Nanobody substitutions against an NTF2-like protein

The target is an NTF2-like protein from Aureobasidium: MTTSPSTHSFQDDQDFRRISWSWAKAYDTKDWALLRSICAPTVQWLYNSLNAQFVDKQMTIDEYVEEMSAMTGLGDPRLSTQHLLGAVVFEEVVFNGQCYIVGDWQAQASHRRILANGEVRVWDGFSYVRHYYARDVNHKWQLAGVQPHTVLISDGHPGLVLGKFD

The starting nanobody, with residues numbered sequentially along the chain, is: EVQLQASGGGLVQPGGSLRLSCAASGIIDDFNFMSWYRQAPGKQREVVATIYRDGLTFYQDSVEGRFTISRDMAKNTVYLQMNSLKPEDTAVYFCNAAEGVFGTKNYWGQGTQVTVSS

Backbone model:
Amino acid sequence: MTTSPSTHSFQDDQDFRRISWSWAKAYDTKDWALLRSICAPTVQWLYNSLNAQFVDKQMTIDEYVEEMSAMTGLGDPRLSTQHLLGAVVFEEVVFNGQCYIVGDWQAQASHRRILANGEVRVWDGFSYVRHYYARDVNHKWQLAGVQPHTVLISDGHPGLVLGKFD
Amino acid sequence: EVQLQASGGGLVQPGGSLRLSCAASGIIDDFNFMSWYRQAPGKQREVVATIYRDGLTFYQDSVEGRFTISRDMAKNTVYLQMNSLKPEDTAVYFCNAAEGVFGTKNYWGQGTQVTVSS
């Protein structure tokens, strides 16, 4: 009697959870070394469906870290965030001819920017987010893509919290 | 270095039309979006219209139906066609381009004055 191997195992699921937790923590604590440590050499950043001002882009890991860590992005210490990930389903998908394991996470991203005058600007997004996982040459799982989808609620908007503020 | 040059302002009577132009030194398809802003005396600068890379547009409520933002990729230029102008449209108009995956790296042109007066 033979069983067909799963494309991912229970241990793989634990690796996916660790990667996605690390992604959220890296964003929220602005730990860009942690972000770099979990990413594939190329990352699909697919945020246009979240807000039209965002651009879908395939980035090298260097480009991805540069974009996320910018003072006009998530790098400004006066911008506080929490990317809360909830329940998840893992599944196989094909994207641009490549097979991935995808975690489809419930997500809430909270944003607070403190202005010089003490005013607090708010943007909270309630959605699902796909995290795409791919294996490296050493069979280690890495984050290869991030794609918000199914936007449920948006309190405020990204322009209130992201960018340059005087 | 991106440079934007806005032109086409002037004095016009209520109900009249003007067409603003914004010529870009970079390829306009490389920006997340381009916008027209305006600033009336004593007021903060406000967005009037935006055109996104995918061609979607946004208009401030007070100008929707009267103003049209468009682009000419061959001339590397973004336009604002302003019809049915009202005195409250009087302002200095600025063009803006945004880049970066968040659309938060902004470049500004110098303003062009629009005055609507009888």

Every structure and every effect on binding described here is a computer prediction, not a measurement.

Trial 1. The binder's Phe58, in CDR2, has no steady target contact, and its Thr104, in CDR3, only grazes target Thr72. What does Phe58→Glu/Thr104→Ser do?

Result: Predicted affinity rises, and this variant becomes the template, the design on which further substitutions are made. Glu58 forms a salt bridge with target Arg121, Ser104 hydrogen-bonds to target Glu67, and the binder's Arg53 now rests against target Gln53. Both new side chains find polar partners, so either could account for the gain.

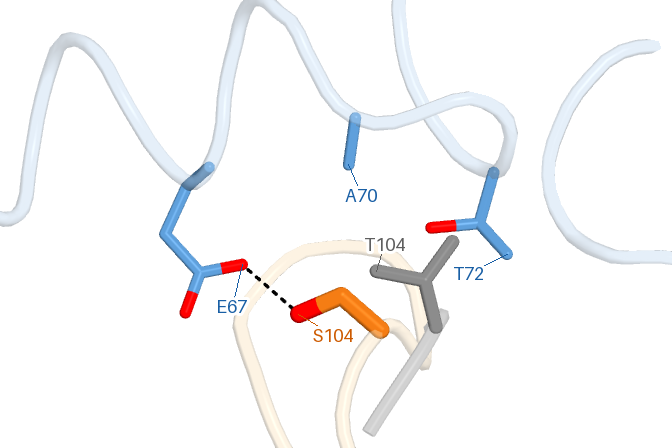
Thr104→Ser near target Glu67, Ala70 and Thr72, with the old side chain in gray, the new one in orange and target residues in blue. In every panel, a dashed line is a polar contact in that particular model; some don't hold up in repeat predictions, and the text doesn't count them.

Trial 2. Asp30, in the binder's CDR1, brushes target Val55. How does Asp30→Asn fare?

Result: It ranks about level with the template, which is kept. Asn30 makes no lasting contact, and removing a charge so loosely engaged seems to matter little.

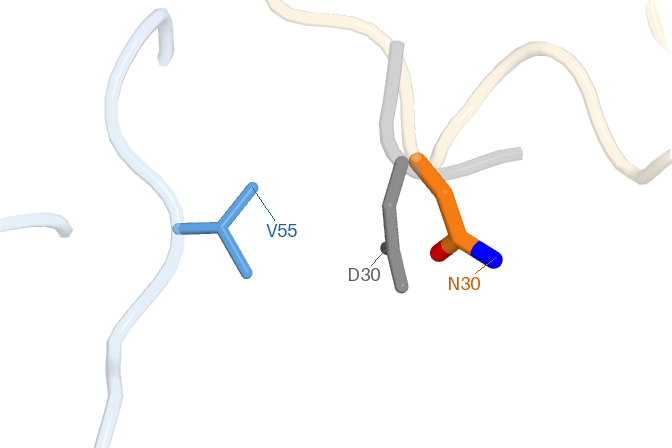
Asp30→Asn beside target Val55.

Trial 3. Leu56, in the binder's CDR2, packs against target His157. What follows from Leu56→Phe?

Result: The variant outperforms the template in silico and replaces it. Phe56 keeps His157 and also reaches target Leu160, while the binder's Arg53 gains a hydrogen bond to the backbone of target Gln53. The broader aromatic ring probably covers more of this partly hydrophobic patch.

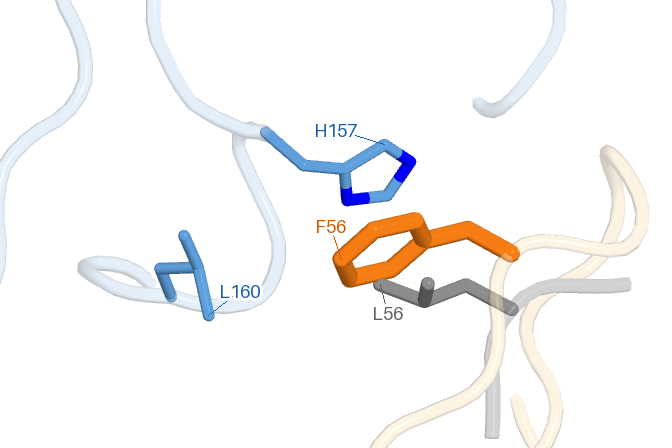
Leu56→Phe with target His157 and Leu160.

Trial 4. The binder's Ile28, in CDR1, has no steady contact. Its Val101, in CDR3, lies against target Trp45, Met59 and Glu67, with a backbone hydrogen bond to Glu67. What happens with Ile28→Val/Val101→Ala?

Result: The design ranks far lower, and no reliable pose emerges. Both side chains shrink, but Val101 is the likelier cause, since alanine would fill less of the space by the target's tryptophan and methionine. This pairing alone cannot settle it.

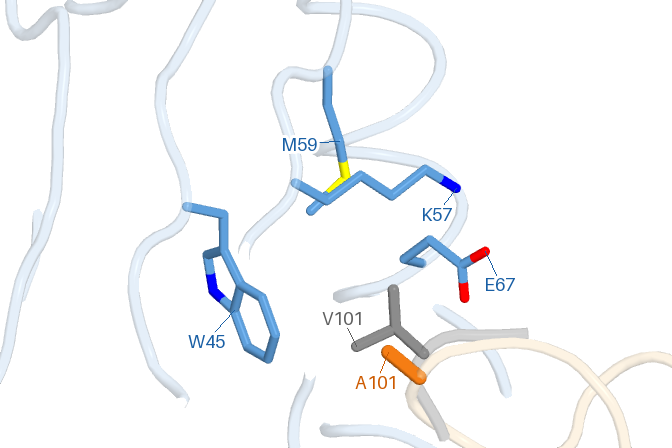
Val101→Ala overlaid on the template's pose, with target Trp45, Lys57, Met59 and Glu67.

Trial 5. Tyr52, in the binder's CDR2, contacts target Gln53, His157 and Gly159 and hydrogen-bonds to the Gly159 backbone. The binder's Glu58 pairs with target Arg121. How does Tyr52→Leu/Glu58→Ser compare?

Result: It is expected to be a much weaker binder, and its placement is uncertain. Leucine lacks tyrosine's ring and hydroxyl, and serine cannot form a salt bridge. Either loss, or both, may be responsible.

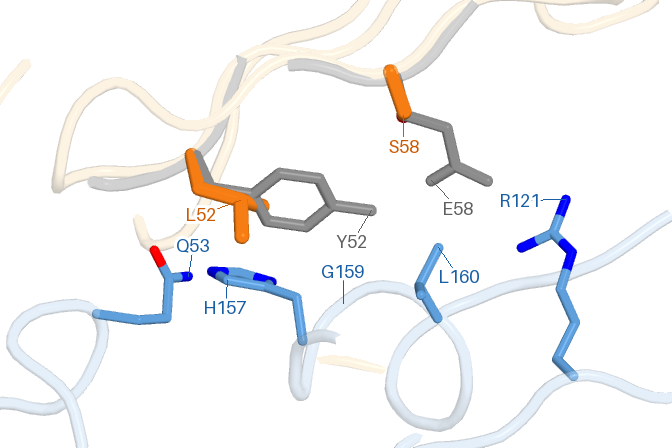
Tyr52→Leu/Glu58→Ser overlaid on the template's pose, with target Gln53, Arg121, His157 and Gly159.

Trial 6. Arg53, in the binder's CDR2, packs against target Gln53 and Val55. It also hydrogen-bonds to Gln53, with the backbone of each residue taking part. What does Arg53→Gln do?

Result: Predicted affinity falls sharply, leaving no dependable model of the complex. Glutamine can still form hydrogen bonds, which suggests that arginine's length or positive charge matters here.

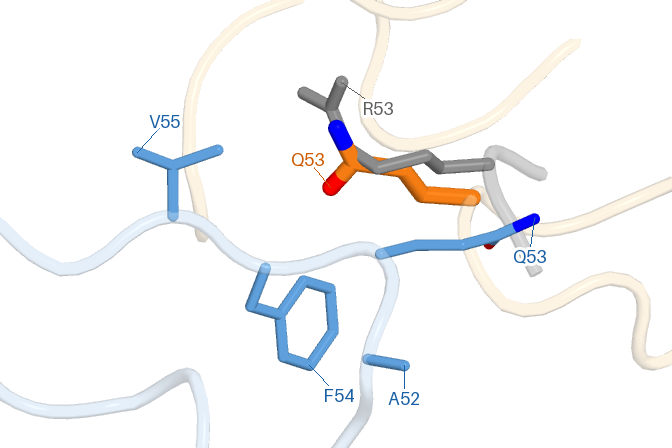
Arg53→Gln near target Ala52, Gln53, Phe54 and Val55.

Trial 7. The template still has Arg53 against target Gln53 and Val55. What about Arg53→Asp?

Result: This variant underperforms badly in silico. Asp53 touches target Gln53 but loses Val55 and the hydrogen bonds. The binder's Asn32 also loses its bonds to Gln53, and its Asp54 leaves target Ala52. New hydrogen bonds from Asp54 to target Asn51 and from Ser104 to target Glu67 do not compensate. A short, acidic side chain appears to unsettle its neighbors as well.

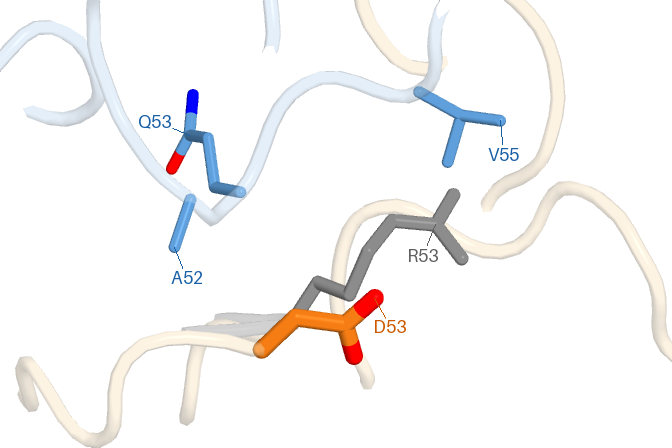
Arg53→Asp with target Ala52, Gln53 and Val55.

Trial 8. The binder's Arg53 spans target Gln53 and Val55, while its Phe56 covers target His157 and Leu160. What comes of Arg53→Asn/Phe56→Leu?

Result: The pair ranks far below the template. Asn53 keeps its packing and a backbone hydrogen bond with target Gln53 but misses Val55, and Leu56 misses Leu160. The binder also loses the backbone bond from Asp54 to Gln53 and the contact of Phe102 with target Glu67. Trials 3, 6 and 7 suggest that the shorter reach at both positions contributes.

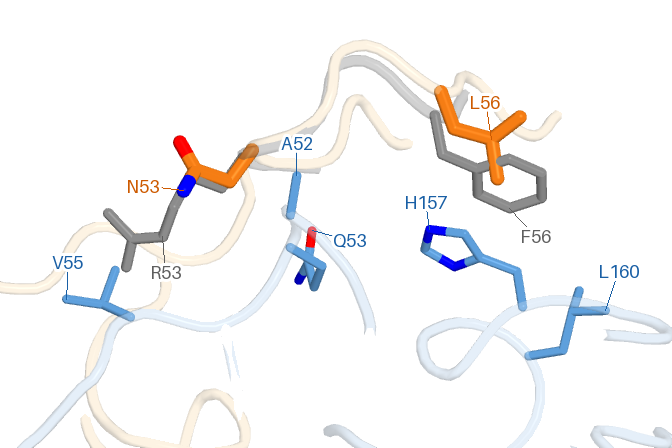
Arg53→Asn/Phe56→Leu with target Gln53, Val55, His157 and Leu160.

Trial 9. Asp54, in the binder's CDR2, sits against target Ala52, Gln53 and His157. It hydrogen-bonds to His157 and, through its backbone, to Gln53. What is the effect of Asp54→Met?

Result: A much weaker binder is expected. Met54 retains the Ala52 and Gln53 contacts but loses His157. The binder's Tyr52 also leaves His157, and its Phe102 leaves target Thr72, although Tyr52, Phe56 and Asp61 gain contacts with target Leu162, Gly159 and Asn117, respectively. The histidine probably needs a compact polar partner, which methionine is not.

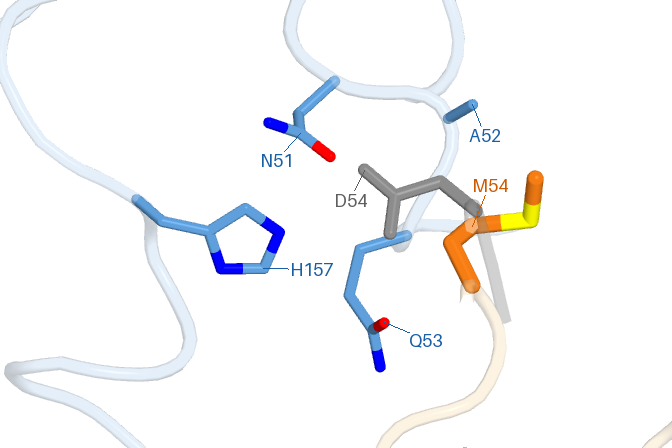
Asp54→Met with target Asn51, Ala52, Gln53 and His157.

Trial 10. The binder's Tyr52 touches target Gln53, His157 and Gly159. Its Phe102, in CDR3, nestles among target Trp45, Phe54, Glu67, Met68, Thr72, Gly73 and Leu162. How does Tyr52→Gln/Phe102→Tyr perform?

Result: Predicted affinity drops steeply. Gln52 hydrogen-bonds to target Gln53 but loses His157 and the bond to the Gly159 backbone. Tyr102 keeps most of the pocket, loses Glu67, adds target Leu74, and trades packing on Thr72 for a backbone hydrogen bond. Elsewhere in the binder, Asn32 loses a bond to Gln53 and Asp54 packs less on His157, while Ser104 bonds to Glu67. Removing the ring at 52 or putting a hydroxyl in a largely hydrophobic pocket could each be costly.

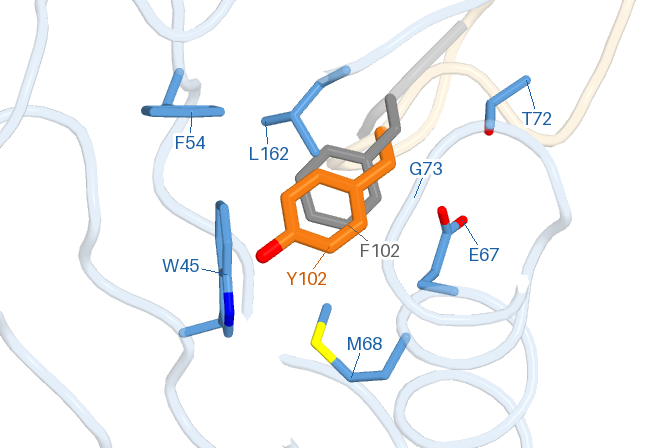
Phe102→Tyr among target Trp45, Phe54, Met68, Thr72 and Leu162.

Trial 11. Together, the binder's Arg53 and Asp54 contact target Ala52, Gln53, Val55 and His157. Where does Arg53→Ser/Asp54→Leu rank?

Result: It ranks far lower, with no trustworthy pose. Serine lacks arginine's reach, and a leucine side chain cannot hydrogen-bond to histidine. Both explanations fit the earlier single substitutions, though their shares here are unknown.

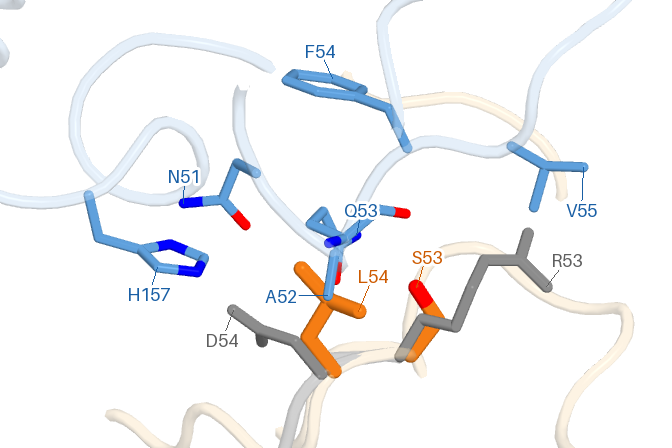
Arg53→Ser/Asp54→Leu overlaid on the template's pose, with target Ala52, Gln53, Val55 and His157.

Trial 12. The binder's Tyr52 and Asp54 both touch target Gln53 and His157, and they hydrogen-bond to target Gly159 and His157, respectively. What does Tyr52→Arg/Asp54→Phe bring?

Result: The variant underperforms by a wide margin in silico and cannot be placed with confidence. A flexible cation replaces a flat ring, and a bulky hydrophobe replaces a small acid. Either could disrupt the fit around target His157.

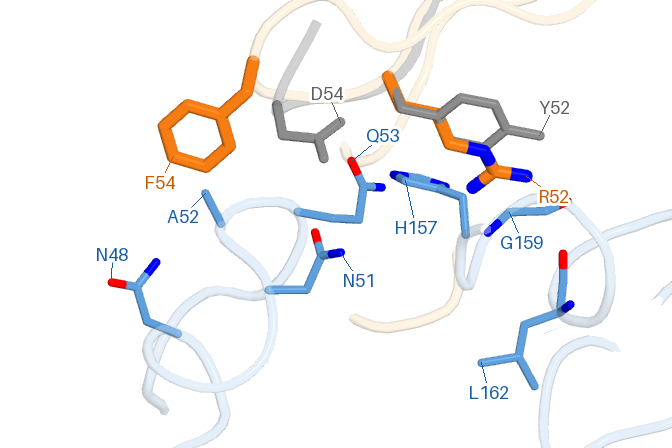
Tyr52→Arg/Asp54→Phe overlaid on the template's pose, with target Ala52, Gln53, His157 and Gly159.

Trial 13. The binder's Val101 rests on target Trp45, Met59 and Glu67. How does Val101→Asn turn out?

Result: Predicted affinity falls a long way, and no convincing pose is found. Asparagine is near valine in size, but its polar amide is probably a poor match for the target's tryptophan and methionine.

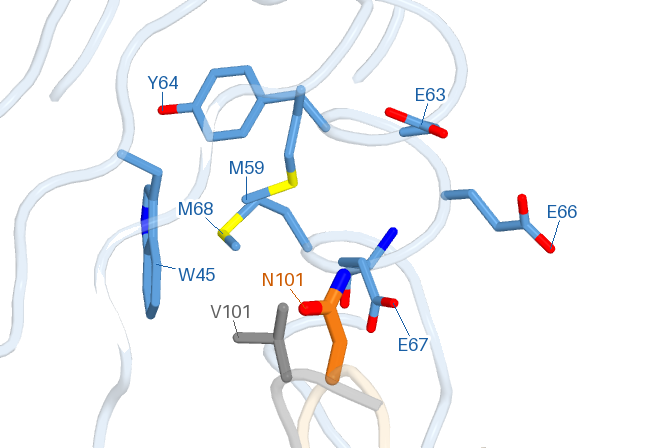
Val101→Asn overlaid on the template's pose, with target Trp45, Met59 and Glu67.

Trial 14. In the binder's CDR1, Phe31 has no steady contact, while Asn32 hydrogen-bonds to target Gln53 through both backbone and side chain. What happens with Phe31→Ile/Asn32→Val?

Result: This is expected to be a stronger binder, and it becomes the template. Ile31 stays clear of the target, and Val32 keeps only the backbone bond. The binder's Ser104 bonds to target Glu67, but its Arg53 and Asp54 each lose a bond to Gln53 and its Phe102 leaves Glu67. These contacts do not explain the gain, which cannot be assigned to either substitution.

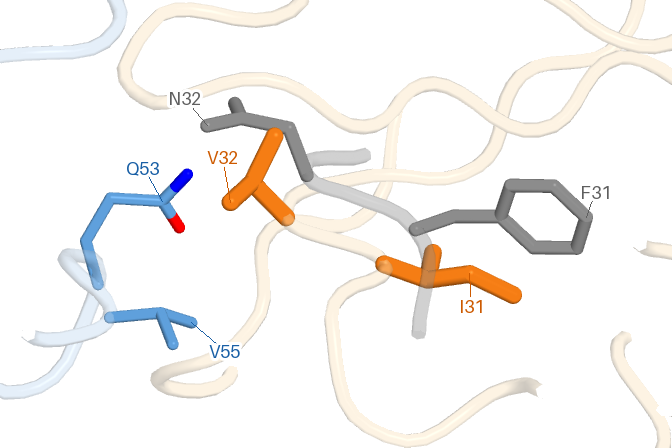
Phe31→Ile/Asn32→Val near target Gln53 and Val55.

Trial 15. In the new template, the binder's Asp30 forms a salt bridge with target Lys57. What does Asp30→Asn do in this setting?

Result: The ranking is essentially unchanged, and the template stays. Asn30 gives up the bridge and just skims target Val55. The charge pair seems to add little, perhaps because water competes for both partners.

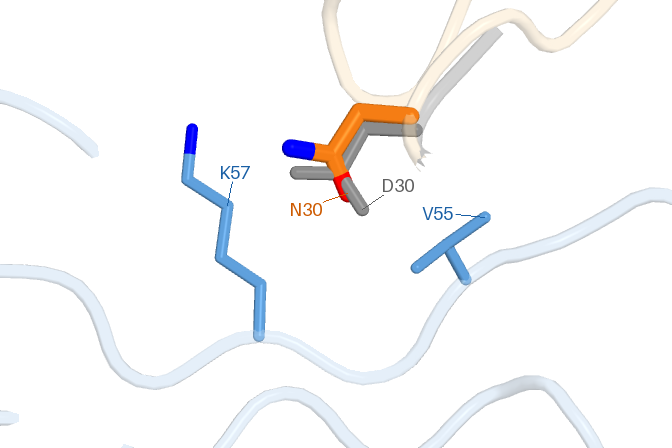
Asp30→Asn with target Val55 and Lys57.

Trial 16. Phe33, in the binder's CDR1, lies against target Gly163. How does Phe33→Arg compare?

Result: It ranks much lower and has no well-defined pose. Glycine leaves the backbone exposed for a flat ring to cover, which arginine may do poorly. Its charge might also be unwelcome near target Lys164.

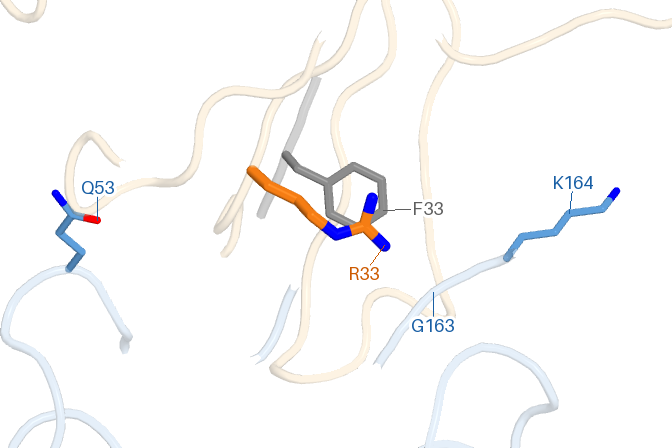
Phe33→Arg near target Gln53, Gly163 and Lys164.

Trial 17. The binder's Val101 now touches target Lys57 as well as Trp45, Met59 and Glu67. What does Val101→Ala do by itself?

Result: Predicted affinity falls heavily, and the pose shifts. Ala101 has no steady contact, and the binder's Val32, Tyr52 and Arg53 lose interactions with target Gln53. Together with trials 4 and 13, this suggests that position 101 needs both bulk and nonpolar character to hold the binder in place.

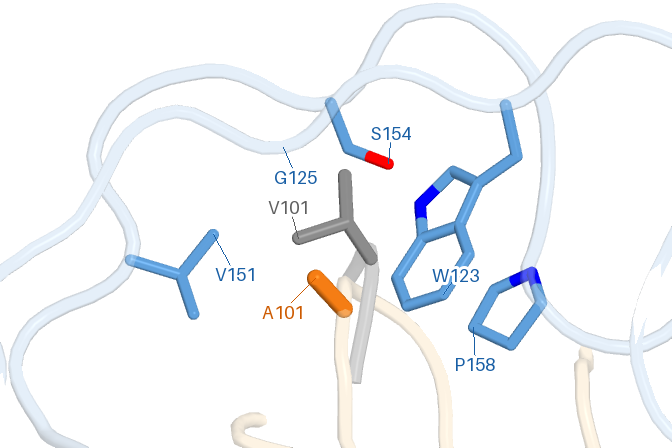
Val101→Ala with the template overlaid on the variant's pose, near target Trp123, Gly125, Val151, Ser154 and Pro158.

Trial 18. The binder's Asp29, in CDR1, grazes target Val55, and its Asn106, in CDR3, has no steady contact. What follows from Asp29→Ser/Asn106→Asp?

Result: The variant performs about the same in silico and is not carried forward. Ser29 still only grazes Val55 and Asp106 stays unengaged, though the binder's Phe102 gains a backbone hydrogen bond to target Thr72. Both positions are probably too peripheral to matter much.

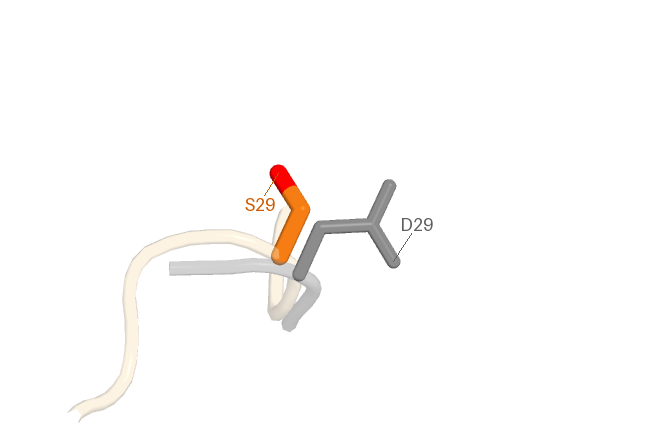
Asp29→Ser, with no target residue close enough to be drawn.

The best design is the template from trial 14, carrying Phe31→Ile/Asn32→Val/Leu56→Phe/Phe58→Glu/Thr104→Ser. It ranks far higher than the starting nanobody, and its interface is predicted with moderate confidence.

Its sequence is: EVQLQASGGGLVQPGGSLRLSCAASGIIDDIVFMSWYRQAPGKQREVVATIYRDGFTEYQDSVEGRFTISRDMAKNTVYLQMNSLKPEDTAVYFCNAAEGVFGSKNYWGQGTQVTVSS

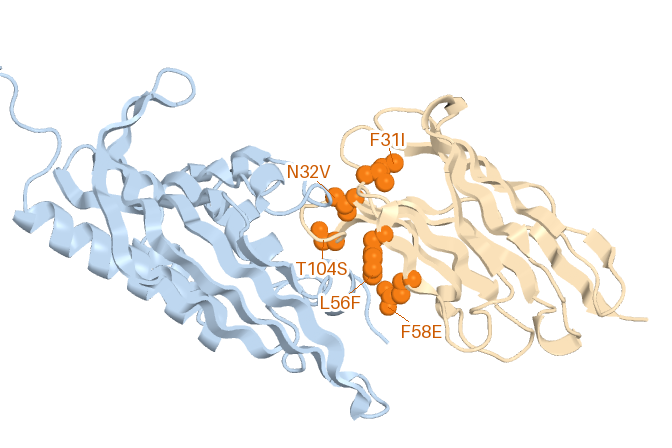
The final complex, with the target in pale blue, the binder in pale orange and the side chains that differ from the start as orange spheres.

Against this target, the predictions favor a hydrophobic anchor in CDR3. The binder's Val101 covers target Trp45 and Met59, and Phe102 fills the pocket lined by target Trp45, Phe54, Met68 and Leu162. Smaller or polar residues at 101 fare badly, while the case for Phe102 rests on its contacts and one paired substitution.

In CDR2, they favor a long, basic Arg53 across target Gln53 and Val55, a small polar Asp54 at target His157, and an aromatic Phe56 reaching target Leu160. Tyr52, bonded to the target's Gly159 backbone, also looks worth keeping, although it was only replaced alongside other substitutions. In CDR1, Phe33 is preferred to arginine against target Gly163.

The binder's Glu58, facing target Arg121, and Ser104, intermittently bonded to target Glu67, are favored as a pair, as are its Ile31 and Val32. Positions 29, 30 and 106 tolerate the polar swaps tried. The changes to avoid are shortening Arg53, making Asp54 bulky and hydrophobic, putting a positive charge at 33, and shrinking Val101 or making it polar.